User: A tryptophan followed by two glycines sits in a loop of my target, the E3 ubiquitin-protein ligase TRIM39-like from turtles. How does this minibinder meet that site?

Target: MPECITSQNSMPRCEKGKFQQPKEISPELEEQISGFSQKTIVLSETLRKFKANVTLDPDMAHPILILSANRKSVRWGDTWQDLPNTPERFDTELCVLGCEGFTSGRHCWEVEVGAGQYWSVGVARESVGRKGEISHSPEGGIWAVGWCWGGQFRALTSPVTPLPLSRVPSRIRVCLDCDRGQVTFIDAGDEAPIFTFPPGSVPGERIQPWLWVEPGSQLRLCP

Starting binder: QKLEEITKQIEEIAKIEDKDEFVDALEKLFEENVNSDQKQNILKLLKKFRNADDLSEEEAEKQRTKFYKLSAALLQNEAKKQ

Structure prediction before any mutation:
């Protein structure tokens, strides 16, 4: 549990004693307004605090994948790039990890699905296999939704869980709760739930964003 | 010279519509031209494609296209290193 840091020493206005509101509001009304505003502010700040600025790691990406210059999007290229086959680079699975890894707390980011079908979006444990074929499932260290062989929308459970085609999103919010070991996928367009891996599903090691894409598909991390 | 020969062979393989014949031809080309550990990983994926009996015609064509492109990229990269 991180400590509660609520104190702000950000009074750049040199109104020391007097940051005085000129309004003459009763103390009772001021407390009510502050209480209501405080809950709204806390919810807004909590959502802001959970939003992670995720970028994709070119050092781990499969050599056929093209990352954008700002490291926010991935698509399949036509050239096997001459990149070192380091231990951390995927050499078979058409995937990439985010640079950011999380060990505690709650974190959210959004992924926009571009044109195409055959993609997966989720998280992976840091120790996920890099070489050879990897099971796209919790046993392989991956918690995701997306398309796999067969052309169906699925949560990548073991065995896979079919999801309604009416729920195929254009923008997915991934919400990782490291403390509960839970990851939730939400359609960011209508805020409807897509799928939730239950608490305790995700291990306590460092967890990173994970994107997988085949030819004709593109995924983009939203600002 | 070797790159041109491999490219021609890949182009001929891309024309093969039969899944088993397509996979057999790619496997042979990999066995003859790739010595890296990546050969075994691709061969495992090709075997999985061969054994996938429930693909629609559209899905099978997308998978053929994927394997053709991946194989061409890898084989061309291997040829450049020699």
């Amino acid at each position: 549990m991180p400590e509660c840091i609520t104190s702000q020493n950000s009074m750049p206005r040199c109104e020391k004693g007097k940051f005085q509101q000129p309004k003459e509001i009763s103390p009772e009304l001021e407390e009510q307004i502050s209480g209501f505003s405080q809950k709204t502010i806390v919810l807004s700040e909590t959502l802001r605090k959970f939003k992670a600025n995720v970028t994709l790691d070119p050092d781990m990406a499969h050599p056929i994948l093209i990352l954008s210059a700002n490291r926010k999007s991935v698509r399949w290229g036509d050239t096997w790039q001459d990149l070192p086959n380091t231990p951390e680079r995927f050499d078979t699975e058409l995937c990439v990890l985010g640079c950011e890894g999380f060990t505690s707390g709650r974190h959210c980011w959004e992924v926009e699905v571009g044109a195409g079908q055959y993609w997966s979006v989720g998280v992976a444990r840091e120790s996920v296999g890099r070489k050879g074929e990897i099971s796209h499932s919790p046993e392989g260290g991956i918690w995701a939704v997306g398309w796999c062989w067969g052309g169906q929308f699925r949560a990548l459970t073991s065995p896979v869980t079919p999801l309604p085609l009416s729920r195929v999103p254009s923008r997915i919010r991934v919400c990782l709760d490291c403390d509960r070991g839970q990851v939730t996928f939400i359609d960011a367009g209508d805020e409807a739930p897509i799928f939730t891996f239950p608490p305790g599903s995700v291990p306590g090691e460092r967890i990173q964003p994970w994107l997988w894409v085949e030819p004709g598909s593109q995924l983009r991390l939203c600002p | 010279q070797k790159l041109e020969e491999i490219t021609k062979q890949i182009e001929e393989i891309a024309k093969i519509e039969d899944k088993d014949e397509f996979v057999d031809a790619l496997e042979k080309l990999f066995e003859e031209n790739v010595n890296s550990d990546q050969k075994q990983n691709i061969l495992k994926l090709l075997k999985k494609f061969r054994n996938a009996d429930d693909l629609s015609e559209e899905e099978a064509e997308k998978q053929r296209t994927k394997f053709y492109k991946l194989s061409a990229a890898l084989l061309q990269n291997e040829a450049k290193k020699q």

Model: Its third and fourth helices lie against that residue, Trp149, two more target tryptophans, Trp76 and Trp80, and acidic residues including Glu133 and Glu214. All structures and binding effects here are computed predictions, not measurements.

User: What happens if binder Gln38 goes to Ile and Leu55 to Val?

Model: Predicted binding is weaker. Gln38 originally rests against target Trp80 and Asp91, and Leu55 against Trp149. The mutant cannot be placed reliably, so its contacts offer no explanation. The start remains the working design.

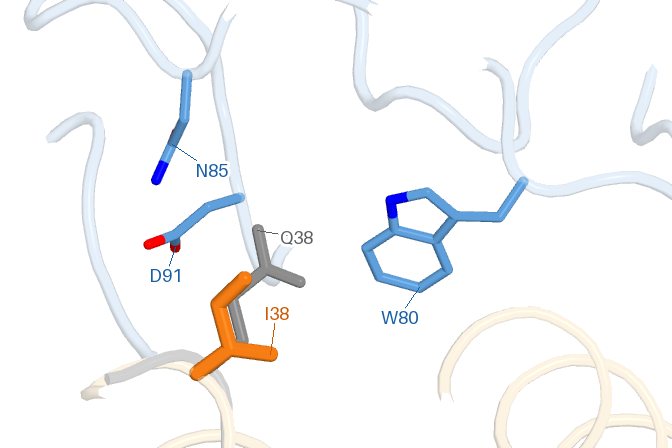
Gln38 to Ile, overlaid on the earlier pose, with the old side chain gray, the new one orange, and target Trp80, Asn85 and Asp91 blue. Throughout, dashed lines are the polar contacts of just the one model drawn; some don't hold up in repeat predictions, and the text doesn't count them.

User: And binder Lys69 to Phe?

Model: This is expected to reduce affinity, so the lysine stays. It only grazes target Trp76 from helix 4, and with the mutant's position uncertain, the cause is unclear.

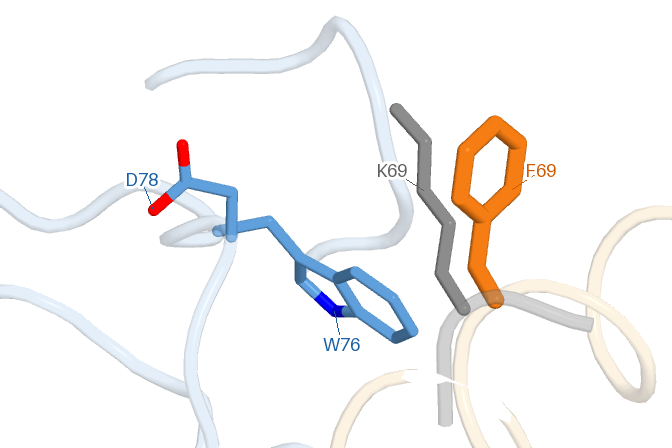
Lys69 to Phe, beside target Trp76 and Asp78.

User: What about Lys62 to Phe, on the same helix?

Model: Predicted affinity increases greatly. Lysine lies against target Tyr118, while phenylalanine touches both Tyr118 and Glu214, and its ring plausibly offers the tyrosine a broader nonpolar surface. Elsewhere, binder Ile42 and Leu70 gain packing, although Phe49 leaves target Trp149 and binder Glu59 and Gln63 lose hydrogen bonds. This becomes the working design.

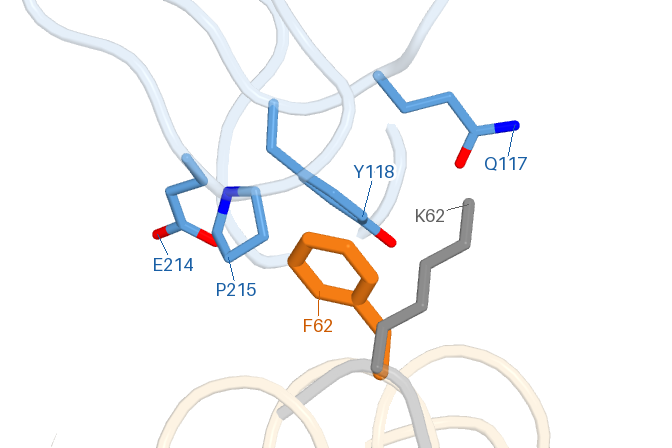
Lys62 to Phe, with target Tyr118 and Glu214.

User: Suppose Lys69 to Phe comes with Leu70 to Phe.

Model: That brings a large predicted loss, and neither is kept. Binder Leu70 nestles among target Ile64, Trp76 and Trp80, where a ring might be too bulky, but there is no dependable mutant structure to confirm crowding.

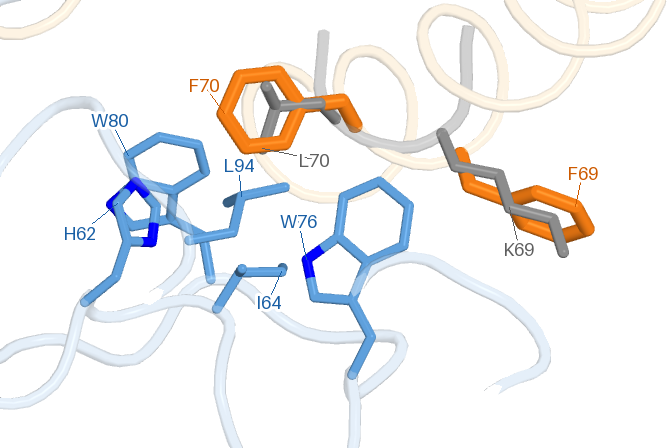
Leu70 to Phe and Lys69 to Phe, near target Ile64, Trp76 and Trp80.

User: How do Glu59 to Met and Lys66 to Leu fare?

Model: Predicted binding is much weaker, so the pair is dropped. On helix 4, Glu59 touches target Trp149 and hydrogen-bonds to the Gly150 backbone, while Lys66 forms a salt bridge with target Glu214. Both swaps remove a charge, but the mutant's placement is unresolved and their effects cannot be separated.

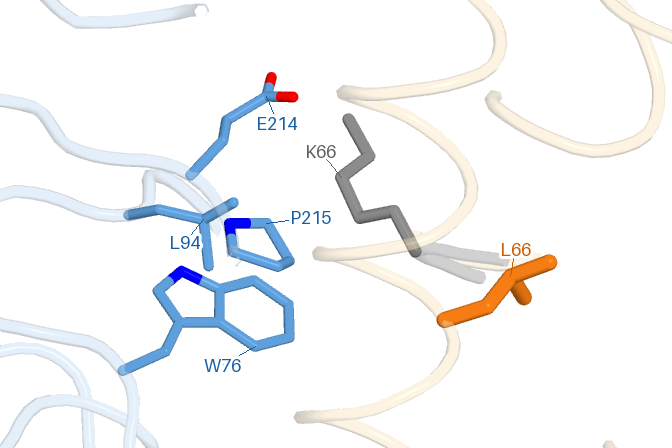
Lys66 to Leu, overlaid on the earlier pose, with target Trp76, Glu214 and Pro215.

User: And Lys66 to Asn with Lys69 to Phe?

Model: Together they are expected to reduce affinity sharply, leaving the working design unchanged. Short, neutral asparagine cannot reproduce the salt bridge and may miss Lys66's packing against target Trp76 and Pro215. No trustworthy arrangement emerges, and Phe69 could also contribute.

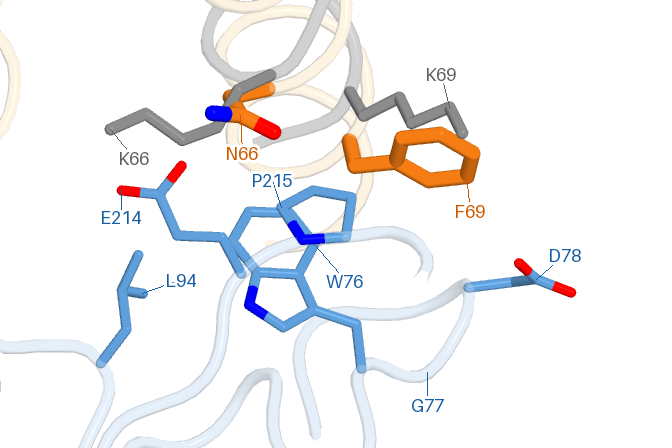
Lys66 to Asn and Lys69 to Phe, overlaid on the earlier pose, with target Trp76, Asp78 and Glu214.

User: What about Asp24 to Glu with Lys66 to Leu?

Model: This is a large predicted gain, and both enter the working design. Binder Leu66 gives up target Glu214, keeps Trp76 and Pro215, and reaches Trp149, which binder Leu45 now touches too. A nonpolar side chain plausibly suits these rings. Position 24, on helix 2, makes no lasting target contact either way, though neither swap is tested alone. Leucine's presence here casts suspicion on Met59 in the earlier pair.

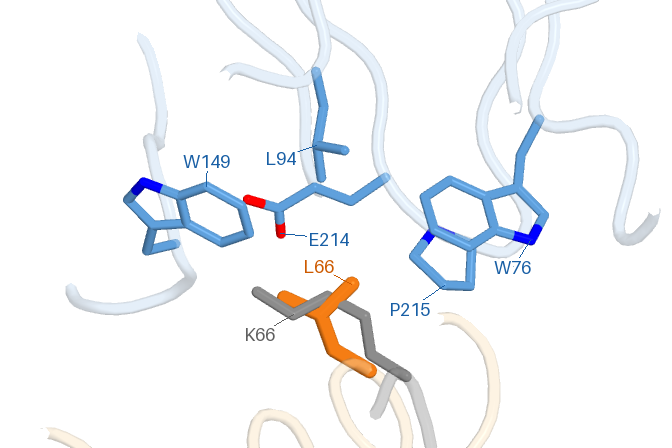
Lys66 to Leu, among target Trp76, Trp149 and Pro215.

User: What does Lys69 to Leu do?

Model: Predicted affinity decreases steeply, so Lys69 stays. In the working design it now touches target Pro215 and forms a salt bridge with Asp78. Losing that charge pair is a reasonable explanation, although the mutant's own contacts are uncertain.

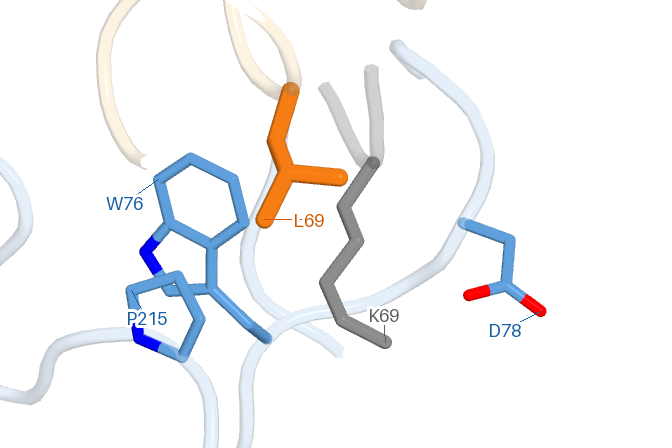
Lys69 to Leu, with target Trp76, Asp78 and Pro215.

User: And Phe62 to Thr with Leu66 to His?

Model: Predicted binding is far weaker, and both are set aside. Binder Phe62 covers target Tyr118, Gly150 and Glu214, while Leu66 meets the tryptophans. More polar replacements may fit these surfaces poorly, but no reliable complex shows where they go.

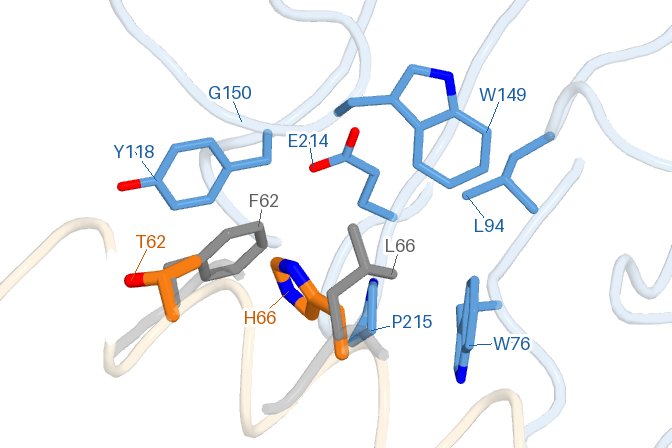
Leu66 to His and Phe62 to Thr, overlaid on the earlier pose, with target Trp76, Tyr118 and Trp149.

User: How about Phe62 to Val with Phe67 to Asn?

Model: The predicted loss is large, so both phenylalanines remain. The swaps take one ring from target Tyr118 and another from Trp149, probably shrinking the nonpolar contact. The mutant has no clear placement, and each swap's share is unknown.

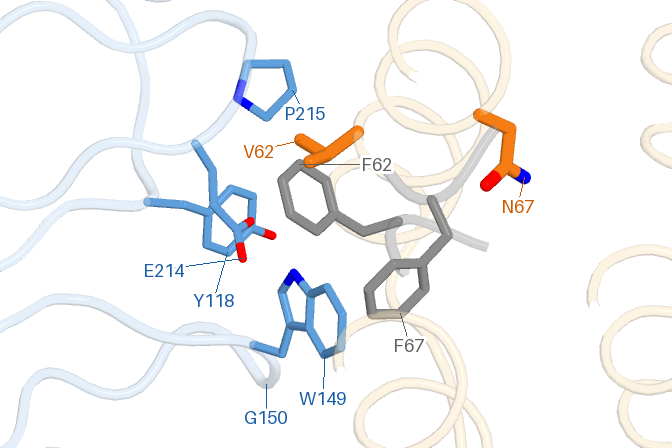
Phe62 to Val and Phe67 to Asn, near target Tyr118 and Trp149.

User: What follows from Leu74 to Phe with Asn77 to His?

Model: Predicted binding is stronger, and both join the working design. These positions, late in helix 4, touch target Trp80 before and after, and His77 also reaches Asp82. Rings may suit the tryptophan's broad face, though the credit belongs to the pair. Meanwhile, binder Gln38 leaves Trp80, and binder Lys81 loses its salt bridge to Asp82.

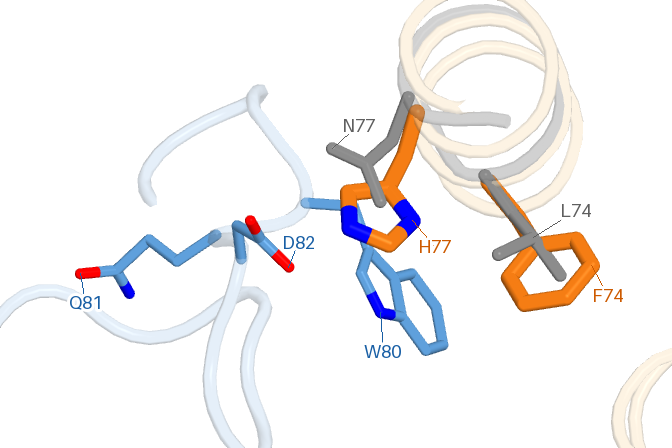
Asn77 to His and Leu74 to Phe, beside target Trp80 and Asp82.

User: And Leu45 to Thr, on the binder's third helix?

Model: Predicted affinity decreases, so leucine stays. It spans target Glu133 and Trp149, whereas threonine touches only Glu133, apparently lacking the reach. Binder Leu70 also loses Trp149, and a new hydrogen bond from His77 to target Asp82 does not seem to compensate.

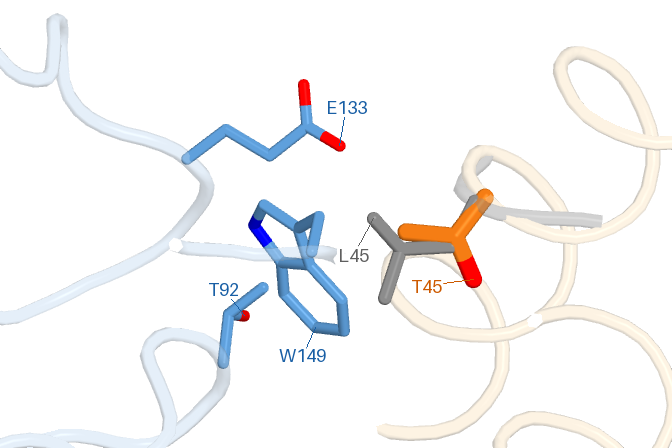
Leu45 to Thr, with target Thr92, Glu133 and Trp149.

User: What about Glu4 to Lys with Leu66 to Arg?

Model: These are expected to reduce affinity greatly, and neither is kept. Position 4, on helix 1, has no stable target contact either way. Arg66 forms a salt bridge with target Glu214 but abandons Trp76 and Trp149. Binder Leu45 also leaves Trp149, and Gln63 loses its hydrogen bond to that residue's backbone.

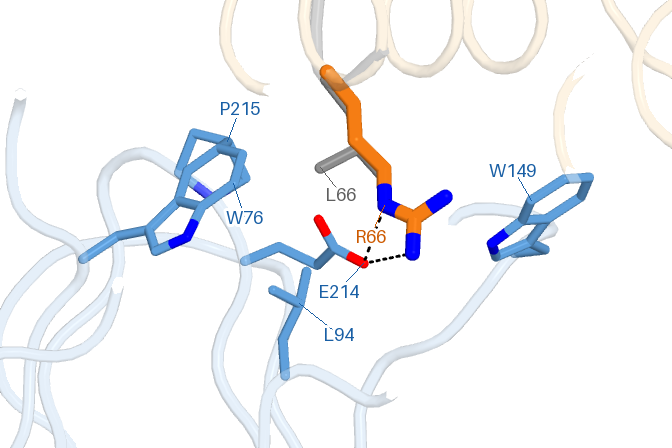
Leu66 to Arg, with target Trp76, Trp149 and Glu214.

User: And Thr7 to Ser with Leu66 to Arg?

Model: Again, a large predicted loss rules out the pair. Neither residue at binder position 7 steadily touches the target, and Arg66 makes the same trade. The repetition suggests that arginine's salt bridge cannot replace leucine's tryptophan packing.

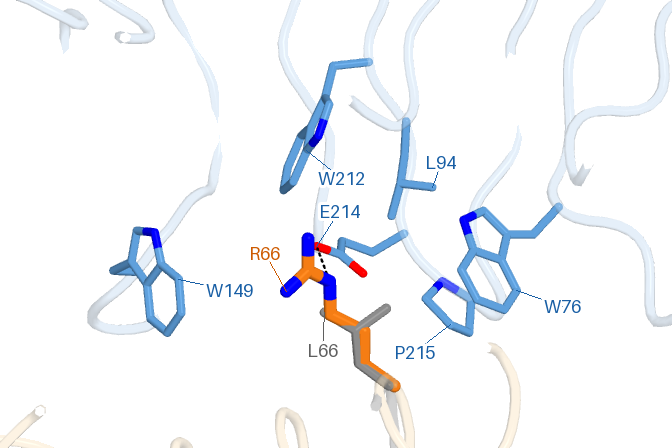
Leu66 to Arg, near target Trp149, Trp212 and Glu214.

User: What does Glu59 to Ser do?

Model: Predicted binding is much weaker, so glutamate remains. It rests against target Gly151, while serine only brushes Gly150, and binder Gln63 loses its hydrogen bond to the Trp149 backbone. The longer side chain may help seat this loop, although the Met59 pair hints that length is not enough.

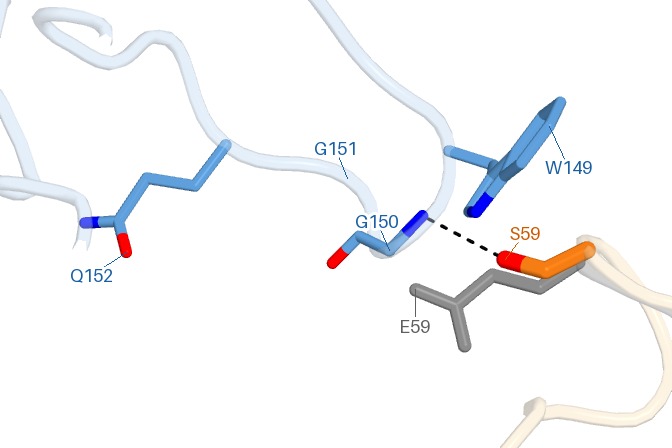
Glu59 to Ser, beside target Trp149, Gly150 and Gly151.

User: How about Phe62 to Lys with His77 to Tyr?

Model: Predicted affinity is about the same, and the working design stands. Lys62 keeps target Tyr118, loses Gly150 and forms a salt bridge with Glu214. Tyr77 keeps target Trp80 and adds a hydrogen bond to Asp82. The swaps may offset each other, or Phe62 may matter less in this setting.

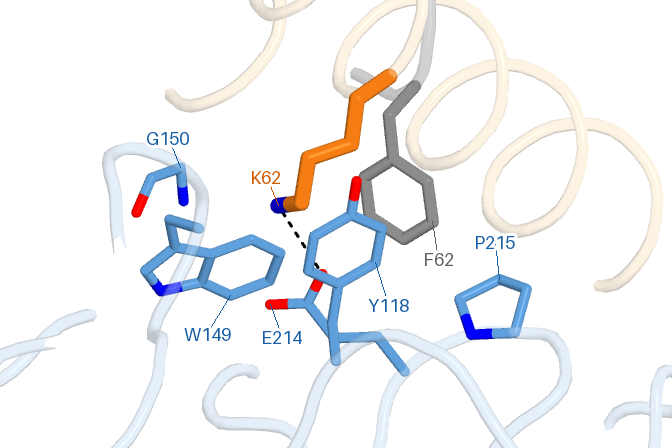
Phe62 to Lys, with target Tyr118, Gly150 and Glu214.

User: Which design ranks highest overall?

Model: The one carrying Asp24 to Glu, Lys62 to Phe, Lys66 to Leu, Leu74 to Phe and Asn77 to His. Its predicted binding is far stronger than the start's, and its interface is modelled with confidence.

Final binder: QKLEEITKQIEEIAKIEDKDEFVEALEKLFEENVNSDQKQNILKLLKKFRNADDLSEEEAEFQRTLFYKLSAAFLQHEAKKQ

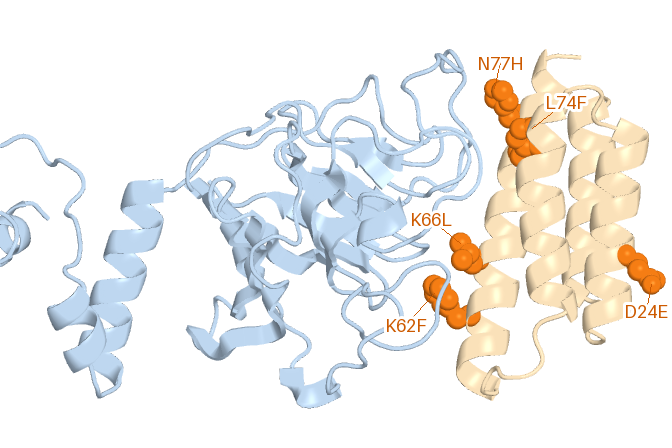
The whole final complex, with the target pale blue, the binder pale orange and side chains differing from the start as orange spheres.

User: So what does this target want from a binder?

Model: The predictions favor nonpolar packing on its aromatic residues: binder Leu66 and Leu70 against target Trp76 and Trp149, binder Leu45 and Phe67 against Trp149, and Phe62 against target Tyr118, though Lys62 with Tyr77 does about as well. At target Trp80, they favor binder Phe74 and His77 as a pair.

They also favor keeping certain charges, with binder Glu59 at the glycine loop and Lys69 opposite target Asp78. The swaps to avoid are shorter side chains at 45 or 59, hydrophobic ones at 69, and arginine at 66, despite its salt bridge. Small residues at 62, asparagine or histidine at 66, and phenylalanine at 70 also look unfavorable, though that evidence comes only from paired swaps with uncertain structures.